# Fitting a minibinder to a Streptomyces ATPase

The surface we looked at, on an ATPase from Streptomyces, was built mostly from helical residues. Tryptophans, methionines and other hydrophobic side chains formed a patch with an arginine and a lysine at one end and a few loop and strand residues alongside. A helical minibinder of 65 residues covered it.

The target sequence, possibly a single domain of the protein: MHKYDVTVTTSASPEVVWKLLVDAASWPLWSKVDSLDTTRSVGLDPGGDDGVGAVRAFRTGRIVTGERLTEKVDRRLLAYEDAFNSSMHNYHAHIELKPTARSGTVIHWYGEYETSWLMGWVMPRYLQKFMQGMAQGLARYAEECQ

The starting binder: QDEEEEDEEESEEEREEIILYIIYDIPHKNGLGFDPEEAEILMQMLLSMDDEDFAEVAAKLKSLL

Co-folded model of the target and the binder:
């Protein structure tokens, strides 16, 4: 069992951050993923408000992964699991939003996953850094949107 | 003198050697079969790491010897 856990703070409101999180099409604009794979995605909301059960497929380099939304609490929590992923399994992730006293947001993005023995020596370093970049990109882009 | 360029080339060559060791030699020494899909994913991940992250991974693997 491996984990990642990142926290960033942004001046953007929880509403602005949330609108980006629930809109799969926005993710390539702020995150480290390169593109949304619409062919392999399932059940995405055309208005950018994806619901529980939607599968979002993202391409990074030559790797495509799919993530299924499992829990959605408006402006508070978005959770997901692996739908398909060749590098890890039993992946569960949570994105929690908490308002700050100054109308900003604390983004807490954390997850747990399993890998092969060999991948387990590499993935924790790689994924922690990758997820830090994801959270930082969200924080910065959300500020530009508001 | 091109000491910085030689250091960079030597560092890149050493990095490639370590990547090959991770992908091919470590699994063999631990009795694991070769998995081409895992090897490709590991190659992409390891090549994409900045120097600091790669050094941490290499140091961790060296501690297993």
């Amino acid at each position: 069992m491996h984990k990642y856990d990142v926290t960033v703070t942004t001046s953007a409101s929880p509403e602005v951050v949330w609108k980006l999180l629930v809109d799969a099409a926005s993710w390539p604009l702020w995150s480290k993923v390169d593109s949304l794979d619409t062919t392999r995605s399932v059940g995405l909301d055309p208005g950018g408000d994806d619901g529980v059960g939607a599968v979002r497929a993202f391409r990074t380099g030559r790797i495509v992964t799919g993530e299924r939304l499992t829990e959605k609490v408006d402006r508070r929590l978005l959770a997901y699991e692996d739908a398909f992923n060749s590098s890890m399994h039993n992946y569960h992730a949570h994105i929690e939003l908490k308002p700050t006293a100054r109308s900003g947001t604390v983004i807490h993005w954390y997850g747990e996953y399993e890998t092969s023995w060999l991948m387990g020596w590499v993935m924790p370093r790689y994924l922690q850094k990758f997820m830090q970049g994801m959270a930082q990109g969200l924080a910065r882009y959300a500020e530009e949107c508001q | 003198q091109d000491e910085e360029e030689e250091d960079e080339e030597e560092s890149e060559e050493e990095r490639e050697e370590i990547i090959l060791y991770i992908i091919y030699d470590i699994p063999h020494k631990n009795g694991l079969g070769f998995d081409p899909e895992e090897a490709e994913i590991l190659m992409q991940m390891l090549l994409s790491m900045d120097d600091e992250d790669f050094a941490e991974v290499a140091a961790k693997l060296k501690s297993l010897l």

On the target, the patch comprised W117, L118, M119, W121, V122, M123 and Y126, bordered by R125 and K129. The binder met it with helices 2, 3 and 4 and the loops between them.

Every structure and binding effect here was computed rather than measured, and any could be mistaken. A script made each candidate by changing the binder's parent sequence, meaning the best design up to that point.

## 1. E38S and D50Q

The candidate containing E38S and D50Q was predicted to bind more loosely than the parent sequence, and we set it aside. E38, in binder helix 3, had hydrogen-bonded to target S116, whereas the shorter serine bonded to the backbone of target S86. In the following loop, neutral glutamine gave up the salt bridge from D50 to target K129.

Some packing appeared elsewhere, but binder I26, P27 and I41 lost touch with target W117, L118 and M119, respectively. The binder may have shifted, though we could not say which change was responsible.

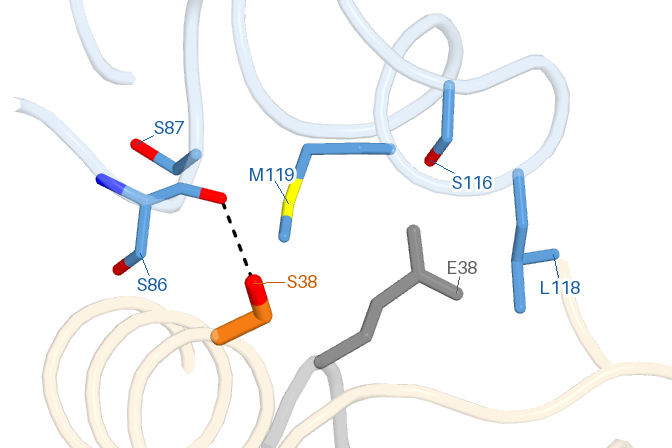
E38S near target S86, S116 and M119, with the old side chain gray, the new one orange and target residues blue, as in every close-up. Here and below, any dashes link polar atoms that lie close in one sampled model; a bond that most other predictions lack is treated as absent in the text.

## 2. E38F

Relative to the parent sequence, E38F weakened the predicted association and was dropped. Phenylalanine packed against target M119, but its ring could not supply the hydrogen bond to S116. That polar link was apparently worth more than the added hydrophobic contact.

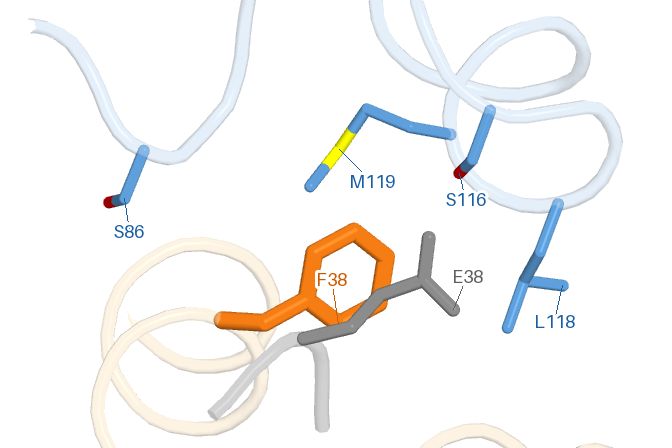
E38F with target S86, S116, L118 and M119.

## 3. D50T

With D50T in place, modelled binding was about the same, so the parent sequence stayed. The threonine made no lasting contact with the target, while binder E37 gained packing against target S86. The salt bridge from this loop to K129 therefore seemed dispensable, perhaps because binder D53 also paired with that lysine.

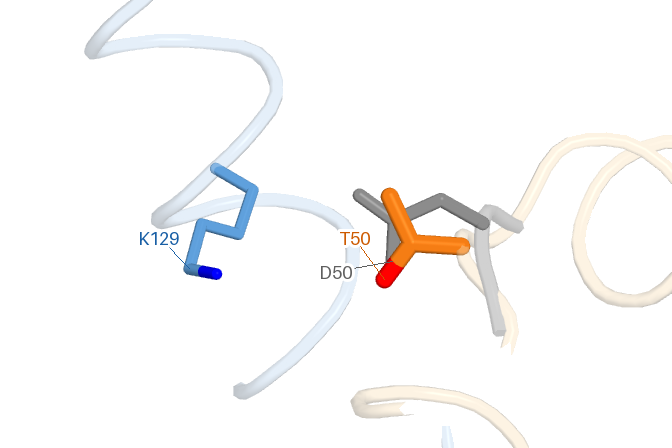
D50T beside target K129.

## 4. E38V and M45R

Here E38V and M45R lowered predicted binding sharply, and the candidate was discarded. M45, in binder helix 3, had nestled among target M119, V122, M123 and Y126. The candidate's placement was too uncertain for us to read any new contacts. Burying an arginine there would probably be costly, but valine also removed the side chain that bonded to S116, so the two effects could not be separated.

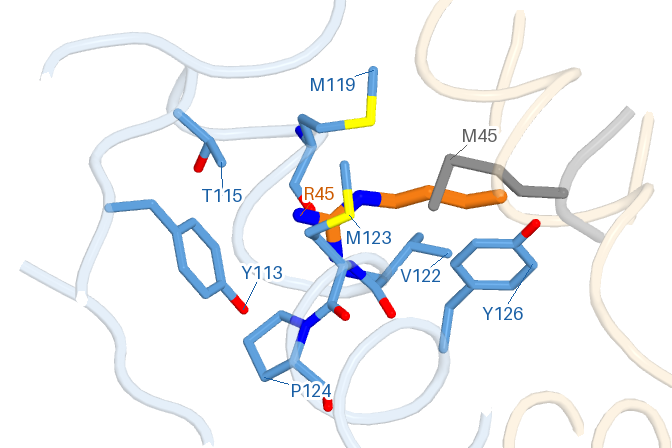
M45R, with the variant laid onto the earlier design's pose, among target residues including M119, V122, M123 and Y126.

## 5. D2P and E40A

For D2P with E40A, predicted affinity improved, and this candidate became the parent sequence. Position 2, in the binder's opening loop, had no persistent target contact as either residue. In helix 3, alanine gave up the salt bridge from E40 to target R62.

The contacts did not explain the gain. Alanine suits helices, and both changes trimmed negative charge from a very acidic binder, but neither was tested alone. In this parent's model, binder D53 paired with target R125 as well as K129.

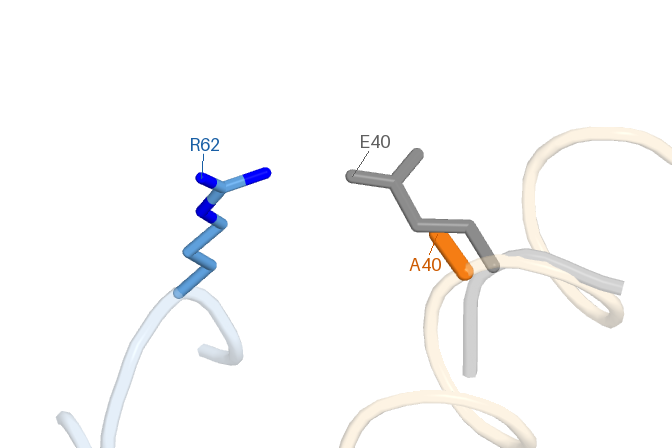
E40A next to target R62.

## 6. N30H

The model said N30H strengthened the interface, and we carried it forward. Asparagine and histidine both packed on target W117 from binder helix 2. With the partner unchanged, a reasonable inference was that histidine's flat aromatic ring fitted the tryptophan better than the small amide had.

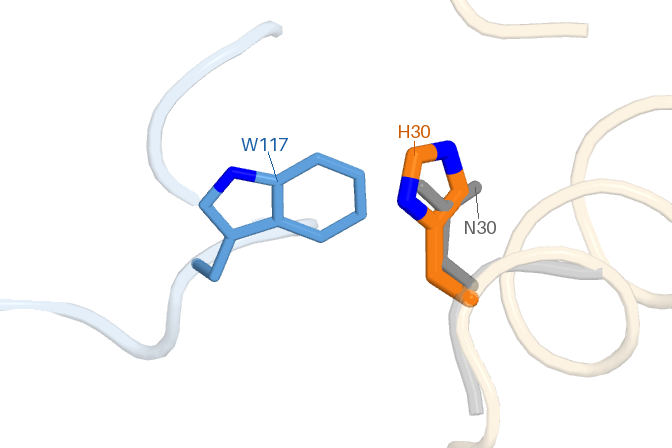
N30H against target W117.

## 7. D53W

The candidate containing D53W was predicted to bind far more loosely and was not kept. D53, in binder helix 4, had formed salt bridges with target R125 and K129. Tryptophan packed on both, and on Y126, but offered no charge.

Binder E38 picked up target M119, while L46 lost V122, M49 lost Y126 and D50 lost its bridge to K129. The bulky ring probably disturbed its neighbours as well as removing the charge pairing.

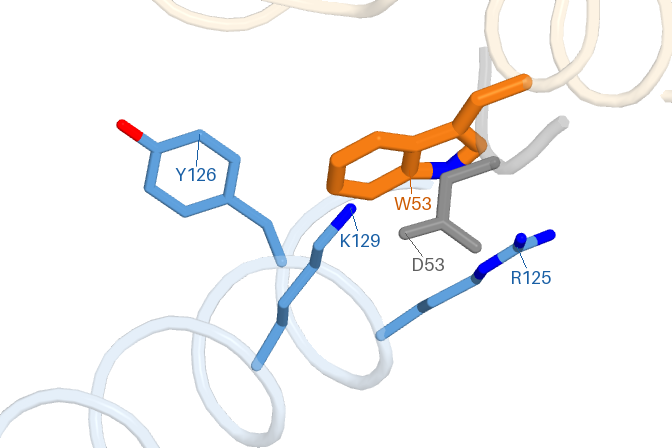
D53W with target R125, Y126 and K129.

## 8. Q44I and L64F

Relative to the parent sequence, Q44I and L64F weakened the computed association, and we kept neither. Q44, in binder helix 3, had hydrogen-bonded to the backbone of target T60 and R62 and packed on G61 and I63. Isoleucine, lacking an amide, retained only I63. At the end of helix 4, phenylalanine touched target W117 and W121, just as leucine had. The lost hydrogen bonds offered a plausible explanation, though a poorer fit of the larger ring remained possible.

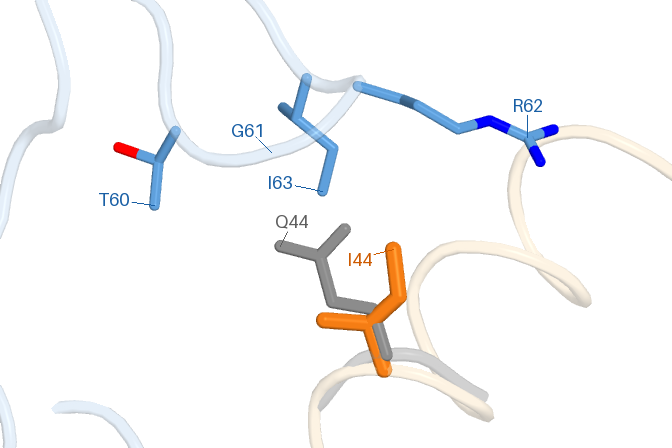
Q44I alongside target T60, G61, R62 and I63.

## 9. L46M

With L46M in place, predicted binding was essentially level, and the leucine stayed. Both side chains reached from binder helix 3 to target V122. The site seemed content with either of these similarly sized hydrophobic residues.

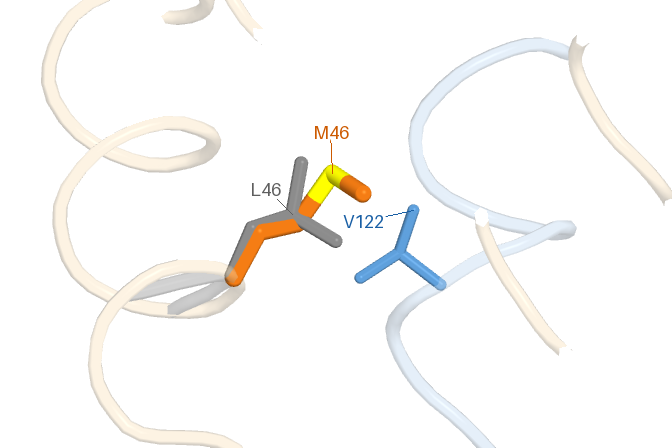
L46M against target V122.

## 10. L32A and E37N

Here L32A and E37N lowered modelled binding, leaving the parent sequence as it was. L32, in the loop after binder helix 2, had rested on target W117, which alanine no longer reached. In helix 3, asparagine lost the hydrogen bond and packing that E37 had made with target S86. New packing between binder E38 and target M119 evidently did not compensate, and either shortened side chain could have mattered.

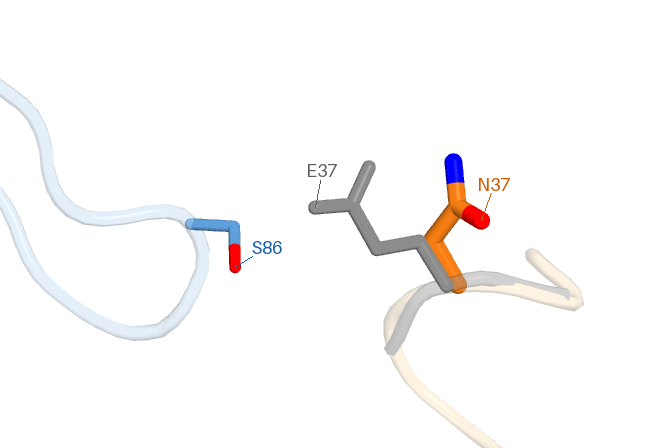
E37N near target S86.

## 11. S48D and D53Y

For S48D with D53Y, predicted affinity diminished, and the pair was dropped. Binder S48, in helix 3, had only grazed target Y126, and aspartate formed a hydrogen bond to it. Tyrosine at 53, however, lost the salt bridges and packed only on target K129. Binder V57 also left target V122, while E38 gained M119.

The result echoed D53W, consistent with a preference for a small acid at 53, but it told us little about S48D alone.

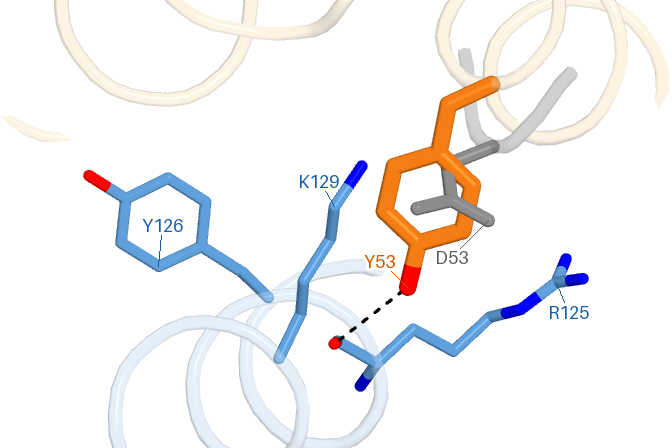
D53Y with target R125, Y126 and K129.

## 12. K60D

According to the model, K60D strengthened the interface, and it joined the parent sequence. This residue in binder helix 4 packed on target W121 before and after, so the contacts gave no direct explanation. One possibility was electrostatic: target R125 lay a helical turn from W121, and an acid might suit that neighbourhood better than a lysine, even without a salt bridge.

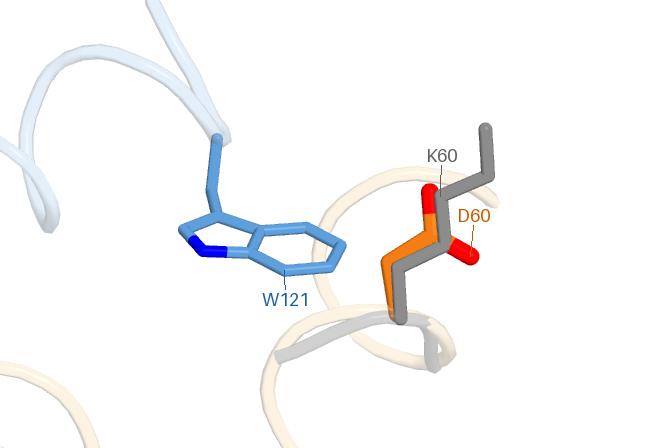
K60D against target W121.

## 13. E37M

The candidate containing E37M was expected to bind about as tightly as the parent sequence, so we retained the glutamate. Methionine lost the hydrogen bond to target S86 and only brushed that residue. The bond thus looked inessential. That cast some suspicion on L32A in candidate 10, although asparagine at 37 need not behave like methionine.

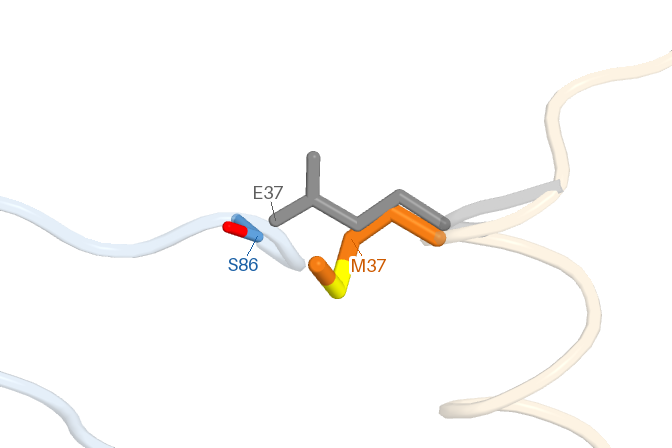
E37M near target S86.

## 14. I26L

Relative to the parent sequence, I26L weakened the predicted association and was left behind. Isoleucine had packed on target W117 from binder helix 2, whereas leucine made only glancing contact with target L118. Farther away, binder D53 lost its bridge to R125 and V57 lost V122. The two side chains are isomers, so the position of the branch probably mattered to how the binder sat.

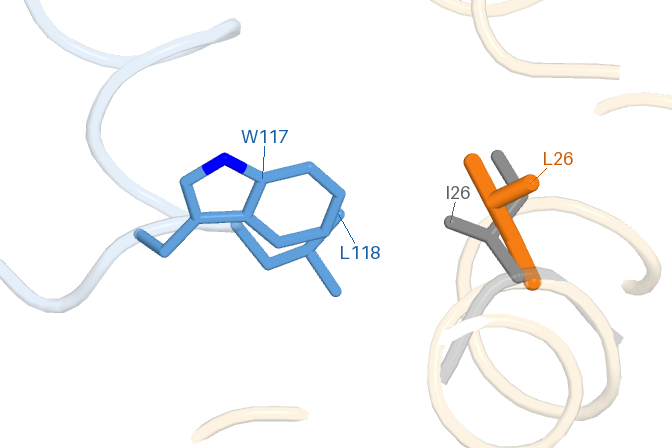
I26L with target W117 and L118.

## 15. D35S and S48A

With D35S and S48A in place, computed binding was much weaker, and neither was adopted. Position 35, in the loop before binder helix 3, had no stable target contact either way, and position 48 still just skimmed target Y126.

The differences lay elsewhere. Binder E38 lost its hydrogen bond to target S116, I41 lost M119 and L42 lost L118, while F34 gained L118 and D60 paired with R125. D35 may have helped cap and position helix 3, but the pair left that untested.

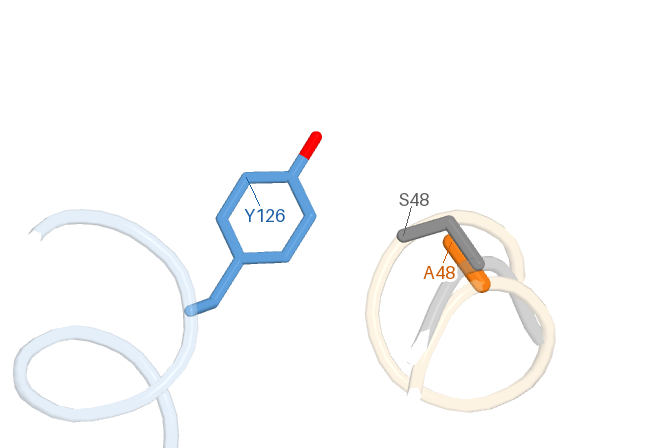
S48A beside target Y126.

## 16. D50E

Here D50E kept predicted binding steady, and the parent sequence stood. The longer glutamate preserved the charge but made only marginal contact with target K129. As with D50T, losing this loop's salt bridge seemed to cost little.

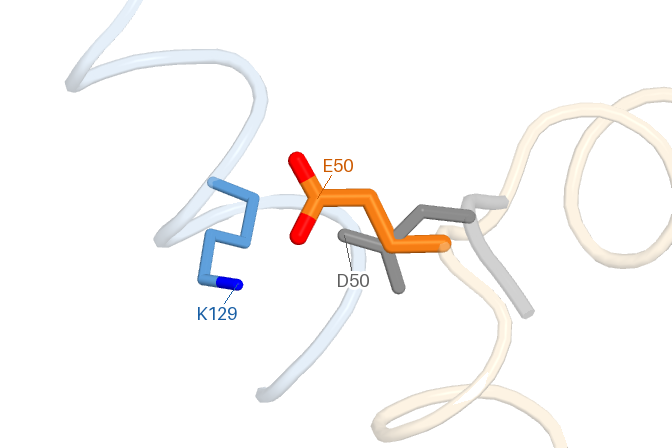
D50E beside target K129.

## What this target wanted

The best design came from candidate 12 and carried D2P, N30H, E40A and K60D. It was predicted to bind far better than the start, with a confidently modelled interface.

Its sequence: QPEEEEDEEESEEEREEIILYIIYDIPHKHGLGFDPEEAAILMQMLLSMDDEDFAEVAADLKSLL

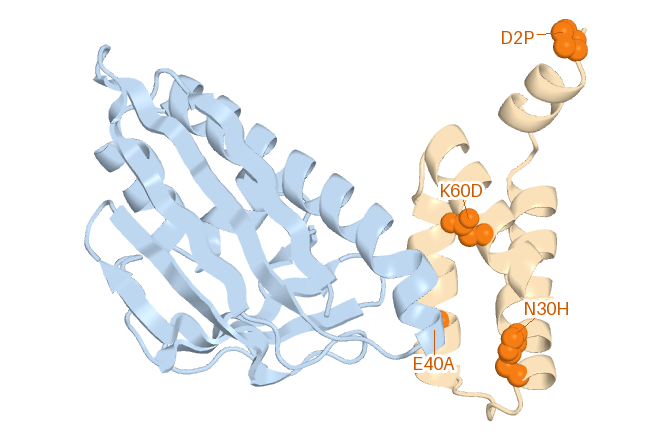
The final complex, with the target pale blue, the binder pale orange and side chains that differ from the start as orange spheres.

The predictions favored a hydrophobic centre, with binder I41, L42, M45 and L46 covering the surface around target M119 and V122. Methionine served equally well at 46. Around target W117 they favored isoleucine at 26 and histidine at 30, with L32 alongside, while binder L61 and L64 covered target W121.

At the edges, they favored binder E38 reaching target S116, a small acid at 53 facing R125 and K129, and aspartate over lysine at 60. Q44, bonded to the target backbone, also looked worth preserving. Positions 37 and 50 were more forgiving, and the bridge from E40 could be spared, at least together with D2P.

The predictions argued against aromatic rings at 38 or 53 and leucine at 26. From paired changes only, they also suggested caution about putting a charge at 45, shortening L32, or replacing D35 and S48 together.